The target is an IclR family transcriptional regulator from Paenibacillaceae, possibly just one domain of it.

Target sequence: MDRKYWVPALERADMILTAIARKPGEYKMTDLCEATAINKSSMFSLLRTMEALNWVSKDEKEAYALGAGMAYLNSVFIESHKQNYNLVEQFLQASIESVKSIGETFQLSVLDRNEIIYLAKQEGPSLVKLESSPGMRFPAHATAMGKMLLALLPLEELEKQYPDKILSPVTSHTVTDWKEFMVKMAEIRSNGYAVDDEEIIQGICCVAAPITDSSGRAVAAVSTSMMRHAYLDKQDAALQEVKRLGKSLSLA

Starting minibinder: DDDDILAFVASLLLALLRGSGGGSSSSRYIDYFLEMFKDAGISIEEFEKLVARAIEKHPDLFGDLSDSELEDLKYFASAQYENYREMNQ

This is the structural model for those sequences.
């Protein structure tokens, strides 16, 4: 990442917010210094600014919690993304039977630029837990859901997400050549599904299908993820189920 | 020595079972162990034997896993080490 335009104070504020969010009402200023490795003078300035912005609040014991400014920003975010909230609820209800049928984890995500954001998952009986908590971001080009959503973008919009045509490797299986990637995008668009064969995590395979609105635009994607050997056994059934689930969550 | 190495392998296996919580930060913890084995010159084949031995030596940690779950854990651990070596050559 080019750090030329990086603003260190914003990075430090993010670290402070993250620490407070994990243990609200437990950290005093000195505890935050220890947790973040930020010196006392910088921490003092950051916390006073963040308090003035209502990003954090301090109780009578001098311990910090998230402030009302965060609640306001969250409420605006929820209101502007109301469609995603309803979709999450529908996904969680519908995917119960999907997990029973396939025996593997199902996931829901949306595209934001060149990353996916996980919105929800229905956990299968997997021994190894795949981290896909709500709000987590992953490179879209290396995920089945991300590739599915990218493939359904208009070409001009797709190219805007990768202005330098750089596809960072995550595993040795990640597609990193732009020309090869564009061939894959055409195939995925034609087939109506995408596969991640060890591209985000070696040993893991995923298959994804889109959720579309009434205009046919992809608004989200669903996937199922499993160990590669399970995928080789289940791939036809897994594909049919993600397509069925995606269609059931789509608008006509 | 051997006991120390097997303890490190057991710690890696436990980390994989608990999942890569927090994305890149959990990945960094797992990568620490994988880097140690790579720096020690442990081949994929040697690593697989160490995994099998670590599971056998720690029935208190792994004894409740079924045979198929143990095979999945072994396979997944080897896949992570193989990927780490390939990405950090």
């Amino acid at each position: 990442m080019d750090r030329k335009y990086w603003v260190p104070a914003l990075e430090r504020a993010d670290m402070i917010l993250t620490a407070i969010a994990r243990k609200p009402g437990e950290y005093k200023m000195t505890d935050l210094c220890e947790a973040t490795a930020i010196n006392k003078s910088s921490m003092f300035s950051l916390l006073r600014t963040m308090e003035a912005l209502n990003w954090v609040s301090k109780d009578e014991k001098e311990a910090y919690a998230l402030g009302a400014g965060m609640a306001y920003l969250n409420s605006v975010f929820i209101e502007s993304h109301k469609q995603n909230y309803n979709l999450v609820e529908q996904f969680l209800q519908a995917s119960i039977e999907s997990v029973k049928s396939i025996g593997e984890t199902f996931q829901l995500s949306v595209l934001d630029r060149n990353e996916i954001i996980y919105l929800a998952k229905q956990e299968g009986p997997s021994l190894v837990k795949l981290e896909s908590s709500p709000g987590m971001r992953f490179p879209a080009h290396a995920t089945a859901m991300g590739k599915m959503l990218l493939a359904l973008l208009p070409l001009e919009e797709l190219e805007k997400q990768y202005p330098d045509k750089i596809l960072s490797p995550v595993t040795s299986h990640t597609v990193t050549d732009w020309k090869e990637f564009m061939v894959k995008m055409a195939e995925i668009r034609s087939n109506g599904y995408a596969v991640d064969d060890e591209e985000i995590i070696q040993g893991i395979c995923c298959v994804a299908a889109p959720i579309t609105d009434s205009s046919g635009r992809a608004v989200a994607a669903v996937s199922t993820s499993m160990m590669r050997h399970a995928y080789l056994d289940k791939q036809d059934a897994a594909l049919q189920e993600v397509k069925r689930l995606g269609k059931s969550l789509s608008l006509a | 020595d051997d006991d120390d190495i097997l303890a490190f392998v057991a710690s890696l296996l436990l980390a994989l079972l608990r999942g890569s919580g927090g994305g890149s930060s959990s990945s960094r913890y797992i990568d620490y162990f994988l880097e140690m084995f790579k720096d020690a010159g442990i081949s994929i084949e040697e690593f697989e034997k160490l995994v099998a031995r670590a599971i056998e030596k720690h029935p208190d940690l792994f004894g409740d896993l079924s045979d198929s779950e143990l095979e999945d854990l072994k396979y997944f651990a080897s896949a992570q080490y193989e990927n780490y070596r390939e990405m950090n050559q």

Nothing here has been tested at the bench, so every structure and every effect on binding is a computed prediction.

According to the prediction, G19W+N83E makes the binder far worse at holding the target than the starting design, which serves as the initial reference. Binder G19 is a loop residue that only grazes target K129. N83, on helix 4, lies against target T171 and Q202 and hydrogen bonds to the backbone of target S172. The variant cannot be placed reliably on the target. Tryptophan may crowd the loop, and glutamate cannot donate a hydrogen bond as asparagine can, but either edit could be responsible.

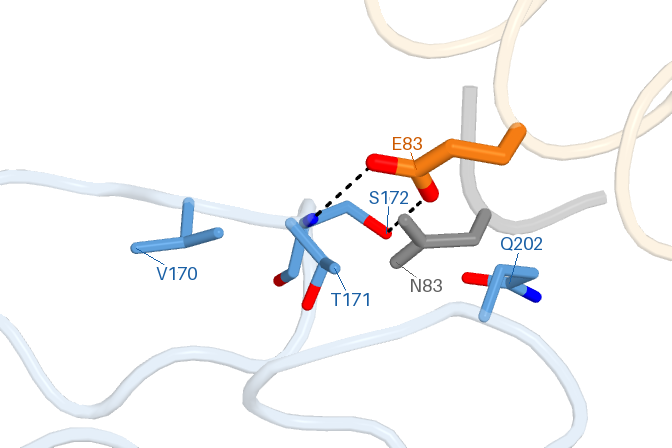
N83E near target V170, T171, S172 and Q202, with the old side chain in gray, the new one in orange and target residues in blue. The close-ups each come from a single predicted structure, whose polar contacts are dashed; some don't hold up in repeat predictions, and the text doesn't count them.

With L16S+L17E in place, the binder is expected to bind much more loosely than the reference. Both leucines belong to helix 1, where L16 brushes target V128 and K129 and L17 rests on target L127. After the edits, the model finds no convincing way to dock the binder. Replacing two hydrophobic side chains with a small polar one and an acid plausibly spoils the match to this nonpolar part of the target loop.

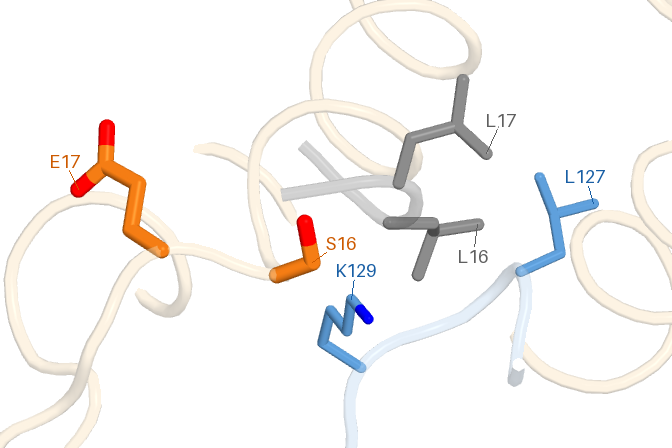
L16S+L17E near target L127 and K129, with the variant laid onto the earlier design's pose.

Benchmarked against the reference, D72N+F76W ranks far lower for predicted binding. These edits fall in the middle of the helix 4 contact face. Binder D72 touches target M227 and H229 and hydrogen bonds to the histidine, while F76 nestles among target V128, I201, I204 and M227. The variant's binding mode is too uncertain to read. Tryptophan may be too large for that hydrophobic patch, or the histidine may prefer a charged partner, and the pair cannot tell us which.

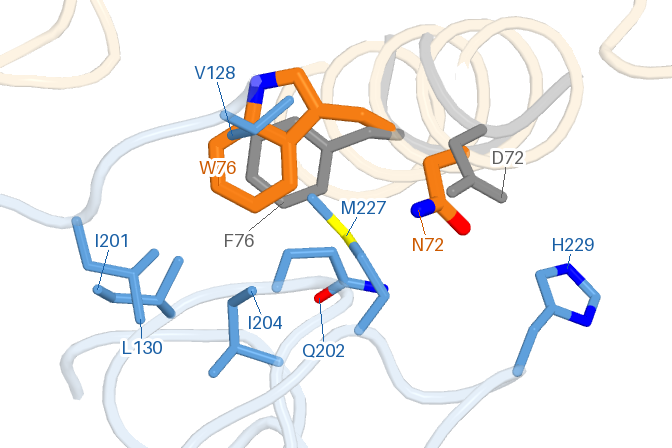
D72N+F76W among target V128, I201, I204, M227 and H229.

Variant L17M+Y75F+A79H gives a large loss of predicted affinity. In the reference, binder L17 meets target L127, Y75 lies across target G203 and M227, and A79 sits against target Q202. No dependable complex emerges for the variant. Methionine and phenylalanine are fairly conservative replacements, so the much bulkier histidine at 79 is a natural suspect, though nothing here isolates it.

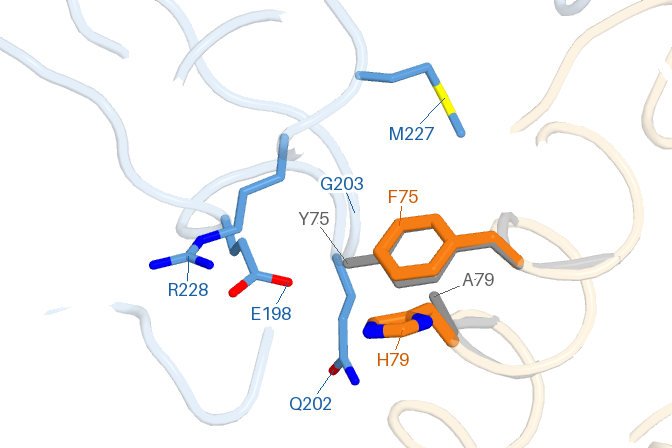
Y75F+A79H near target Q202, G203 and M227, with the variant laid onto the earlier design's pose.

Modelled with the target, the L16Q variant looks like a far weaker binder. This single edit is enough to leave the docking unresolved, even though binder L16 has only glancing contact with target V128 and K129. Those contacts do not explain so large an effect. Perhaps the leucine helps hold helix 1 in position within the binder, a job that neither glutamine nor the earlier serine would do well.

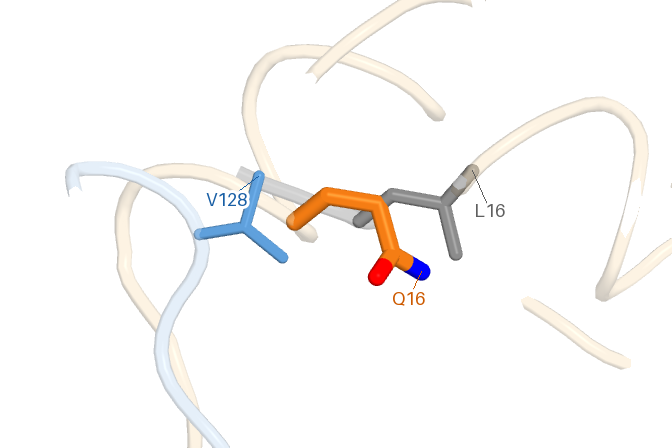
L16Q beside target V128.

The prediction has G21Y+D72N holding the target much less well than the reference. Binder G21 is a loop residue at the fringe of target E131, and D72 is the hydrogen bond partner of target H229. The variant has no trustworthy placement. Both variants containing D72N have now fared badly, which suggests that the aspartate matters, but each also introduces a large aromatic elsewhere that could do the damage.

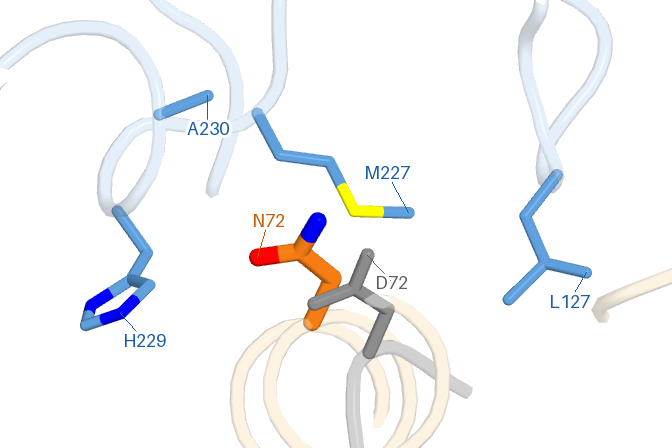
D72N near target L127, M227, H229 and A230.

Once A79L is made, the binder is predicted to bind more loosely. Leucine on helix 4 still touches target Q202, as alanine does, but the binder shifts on the target and its Y75 loses contact with target G203. The likely reading is that the helix passes close to the target here, leaving little room for a larger side chain. That would also fit the earlier variant containing A79H. The starting design remains the reference.

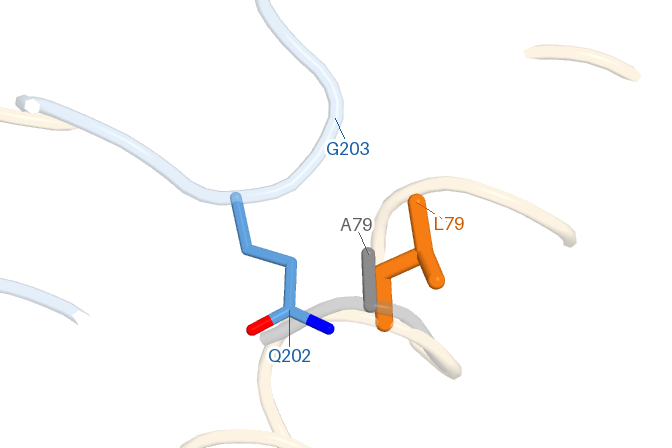
A79L next to target Q202 and G203.

Set against the reference, L17R+F76W+Q80K ranks far lower in computed binding. Binder L17 covers target L127, F76 occupies the hydrophobic patch around target I201 and I204, and Q80 hydrogen bonds to the backbone of target Q202. The model cannot settle on a complex after the edits. A charge beside a leucine, a larger ring in the patch and the replacement of a hydrogen-bonding amide are all plausible costs, with no way to apportion them.

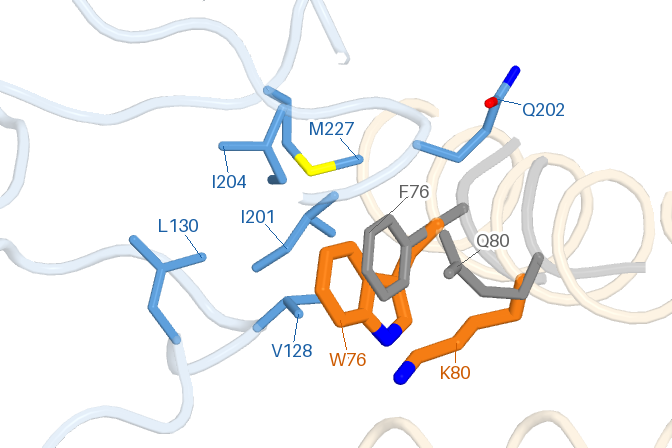
F76W+Q80K among target V128, I201, Q202, I204 and M227.

Variant S20V brings a gain in predicted affinity. Serine in this binder loop only skims target K129 and E131. With valine, the main chain at position 20 hydrogen bonds to the main chain of both residues, and the side chain settles against target I201. Valine's branched shape favors an extended backbone, so it probably lines the loop up for this pairing while adding hydrophobic contact. Binder Y75 loses its contact with target G203 here too, so that contact seems dispensable. S20V becomes the reference.

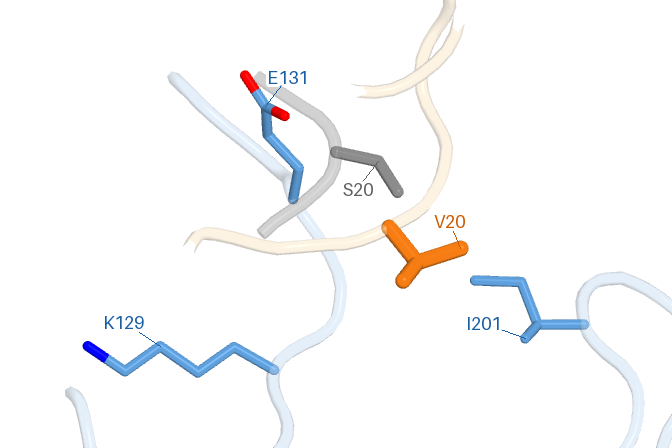
S20V with target K129, E131 and I201.

According to the model, L17I leaves the binder about as good at holding the target as the reference. Isoleucine on helix 1 leans on target L127 just as leucine does, so a similar hydrophobic side chain appears to serve. The earlier glutamate, methionine and arginine at this position all came with other edits, which leaves their own effects unknown. The reference keeps L17.

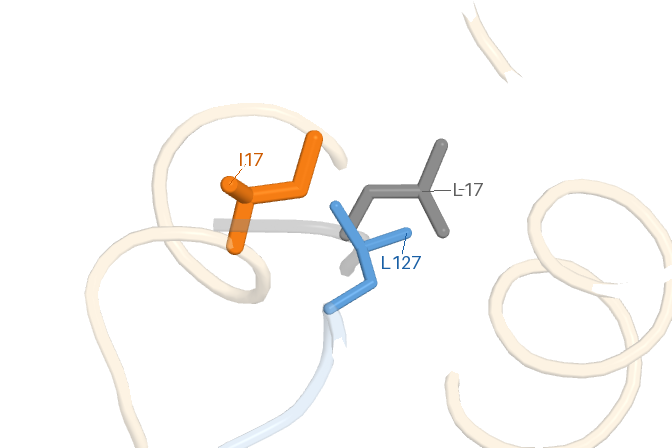
L17I against target L127.

After G22P+L61K, the binder is expected to bind more tightly. Binder G22 has only slight contact with target M136 and F138, whereas proline lies against target F138 and I200. Its ring offers a nonpolar surface to those side chains and may also stiffen a glycine-rich loop. Position 61, in another binder loop, makes no sustained contact with the target as leucine or lysine. The contacts point to the proline, but it is not tested alone. Both edits join the reference.

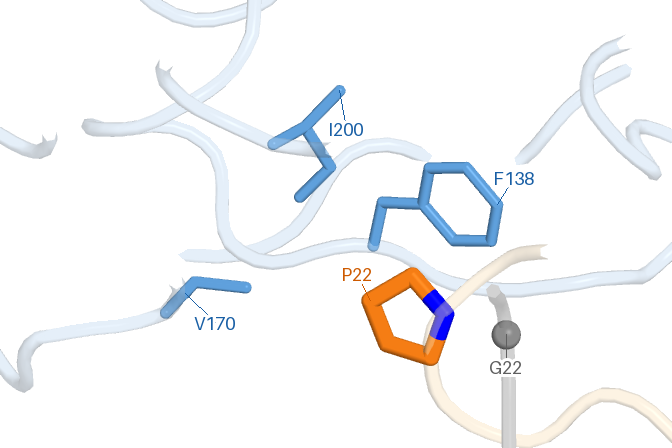
G22P near target F138, V170 and I200, with the old binder laid onto the new pose.

Compared with the reference, S11R+R18Q+S25P ranks higher for predicted binding. Binder positions 11 on helix 1 and 25 on helix 2 have no lasting target contact before or after, and position 18 on helix 1 goes from none to a light touch on target E131. Elsewhere, binder E82 gains a hydrogen bond to target Q202, while E86 and M87 no longer fit snugly against target S172. These contacts do not clearly explain the gain, which may come indirectly from the binder's own shape. All three edits are carried forward.

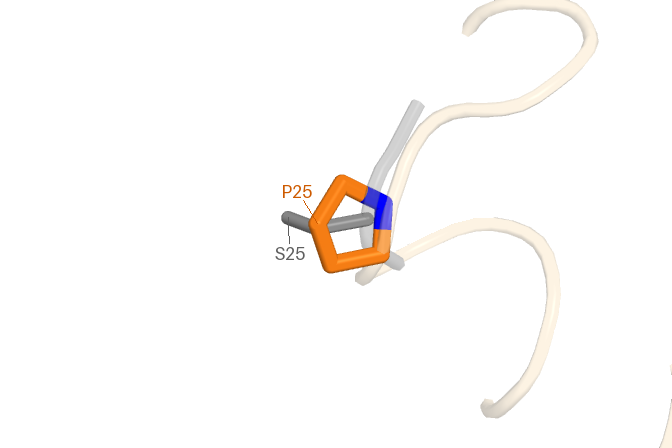
S25P, with the old binder laid onto the new pose and no target residue close enough to be drawn.

Variant Y75E comes out roughly level with the reference in predicted affinity. Glutamate on helix 4 touches target M227 as tyrosine does, presumably through the carbon portion of its side chain. Binder D72 loses its close fit against target H229, and F76 its contact with target M227, with little net effect. An aromatic ring does not seem necessary at 75, but the edit offers no advantage and is left out.

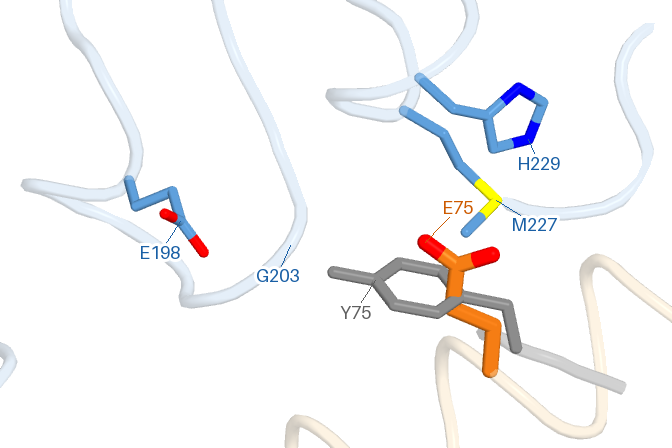
Y75E near target E198, G203, M227 and H229.

In the modelled complex, V20P+N83Q appears to be a far weaker binder than the reference. Proline at binder position 20 loses the main-chain hydrogen bonds to target K129 and E131 and only brushes those residues, along with target L130 and I201. Q83 still lies against target T171 and Q202, but its hydrogen bond goes to the backbone of target V170 instead of S172. Binder E82 loses its bond to target Q202, while P22 gains contact with target I201. Proline has no backbone NH to donate, which makes it the likelier cause, although N83Q may contribute. Neither edit is kept.

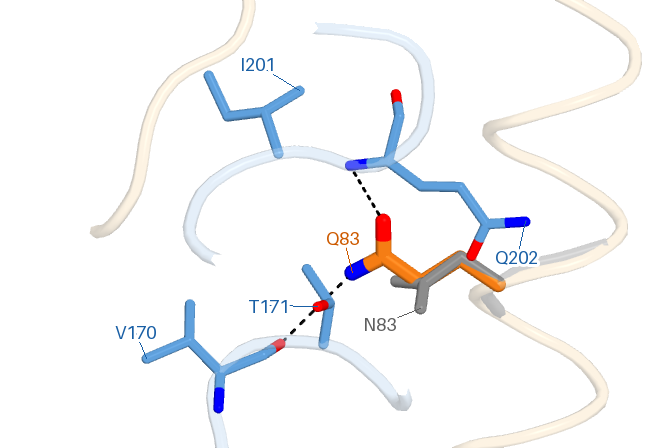
N83Q near target V170, T171, I201 and Q202, with the old binder laid onto the new pose.

The best design overall carries S11R+R18Q+S20V+G22P+S25P+L61K. It is predicted to bind far better than the starting design, and its interface is modelled with confidence.

Final sequence: DDDDILAFVARLLLALLQGVGPGSPSSRYIDYFLEMFKDAGISIEEFEKLVARAIEKHPDKFGDLSDSELEDLKYFASAQYENYREMNQ

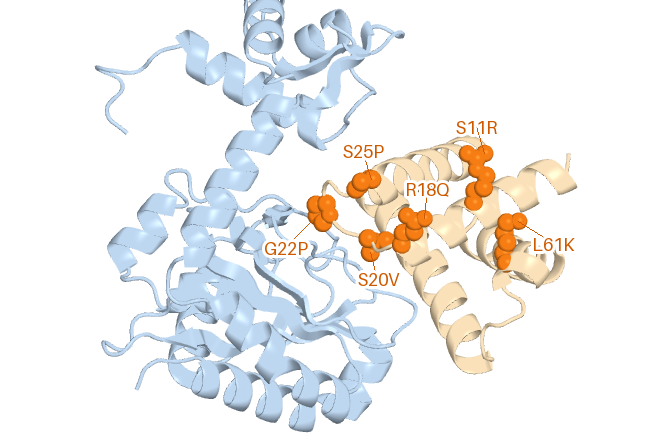
The whole final complex, with the target in pale blue, the binder in pale orange and side chains that differ from the start as orange spheres.

For this target, the predictions favor a binder that combines a close-fitting helix with a loop paired to the target's backbone. On helix 4, they support keeping F76 in the hydrophobic patch of target V128, I201, I204 and M227, D72 beside target H229, and a small residue at 79 against target Q202. Polar side chains complete that face, with binder Q80 and E82 hydrogen bonding to target Q202, and N83 and E86 to target S172. Position 75 accepts tyrosine or glutamate.

In the loop, the favored choices are valine at 20, which pairs with target K129 and E131 and touches target I201, and proline at 22 against target F138 and I200. On helix 1, they are leucine at 16 and leucine or isoleucine at 17, where it meets target L127.

The clearest things to avoid are a polar residue such as glutamine at 16 and added bulk at 79. Proline at 20, tryptophan at 76, asparagine at 72, a charge at 17, large aromatics at 19 or 21, and replacements for Q80 or N83 also call for caution, though each appears only alongside other edits in variants predicted to bind much worse.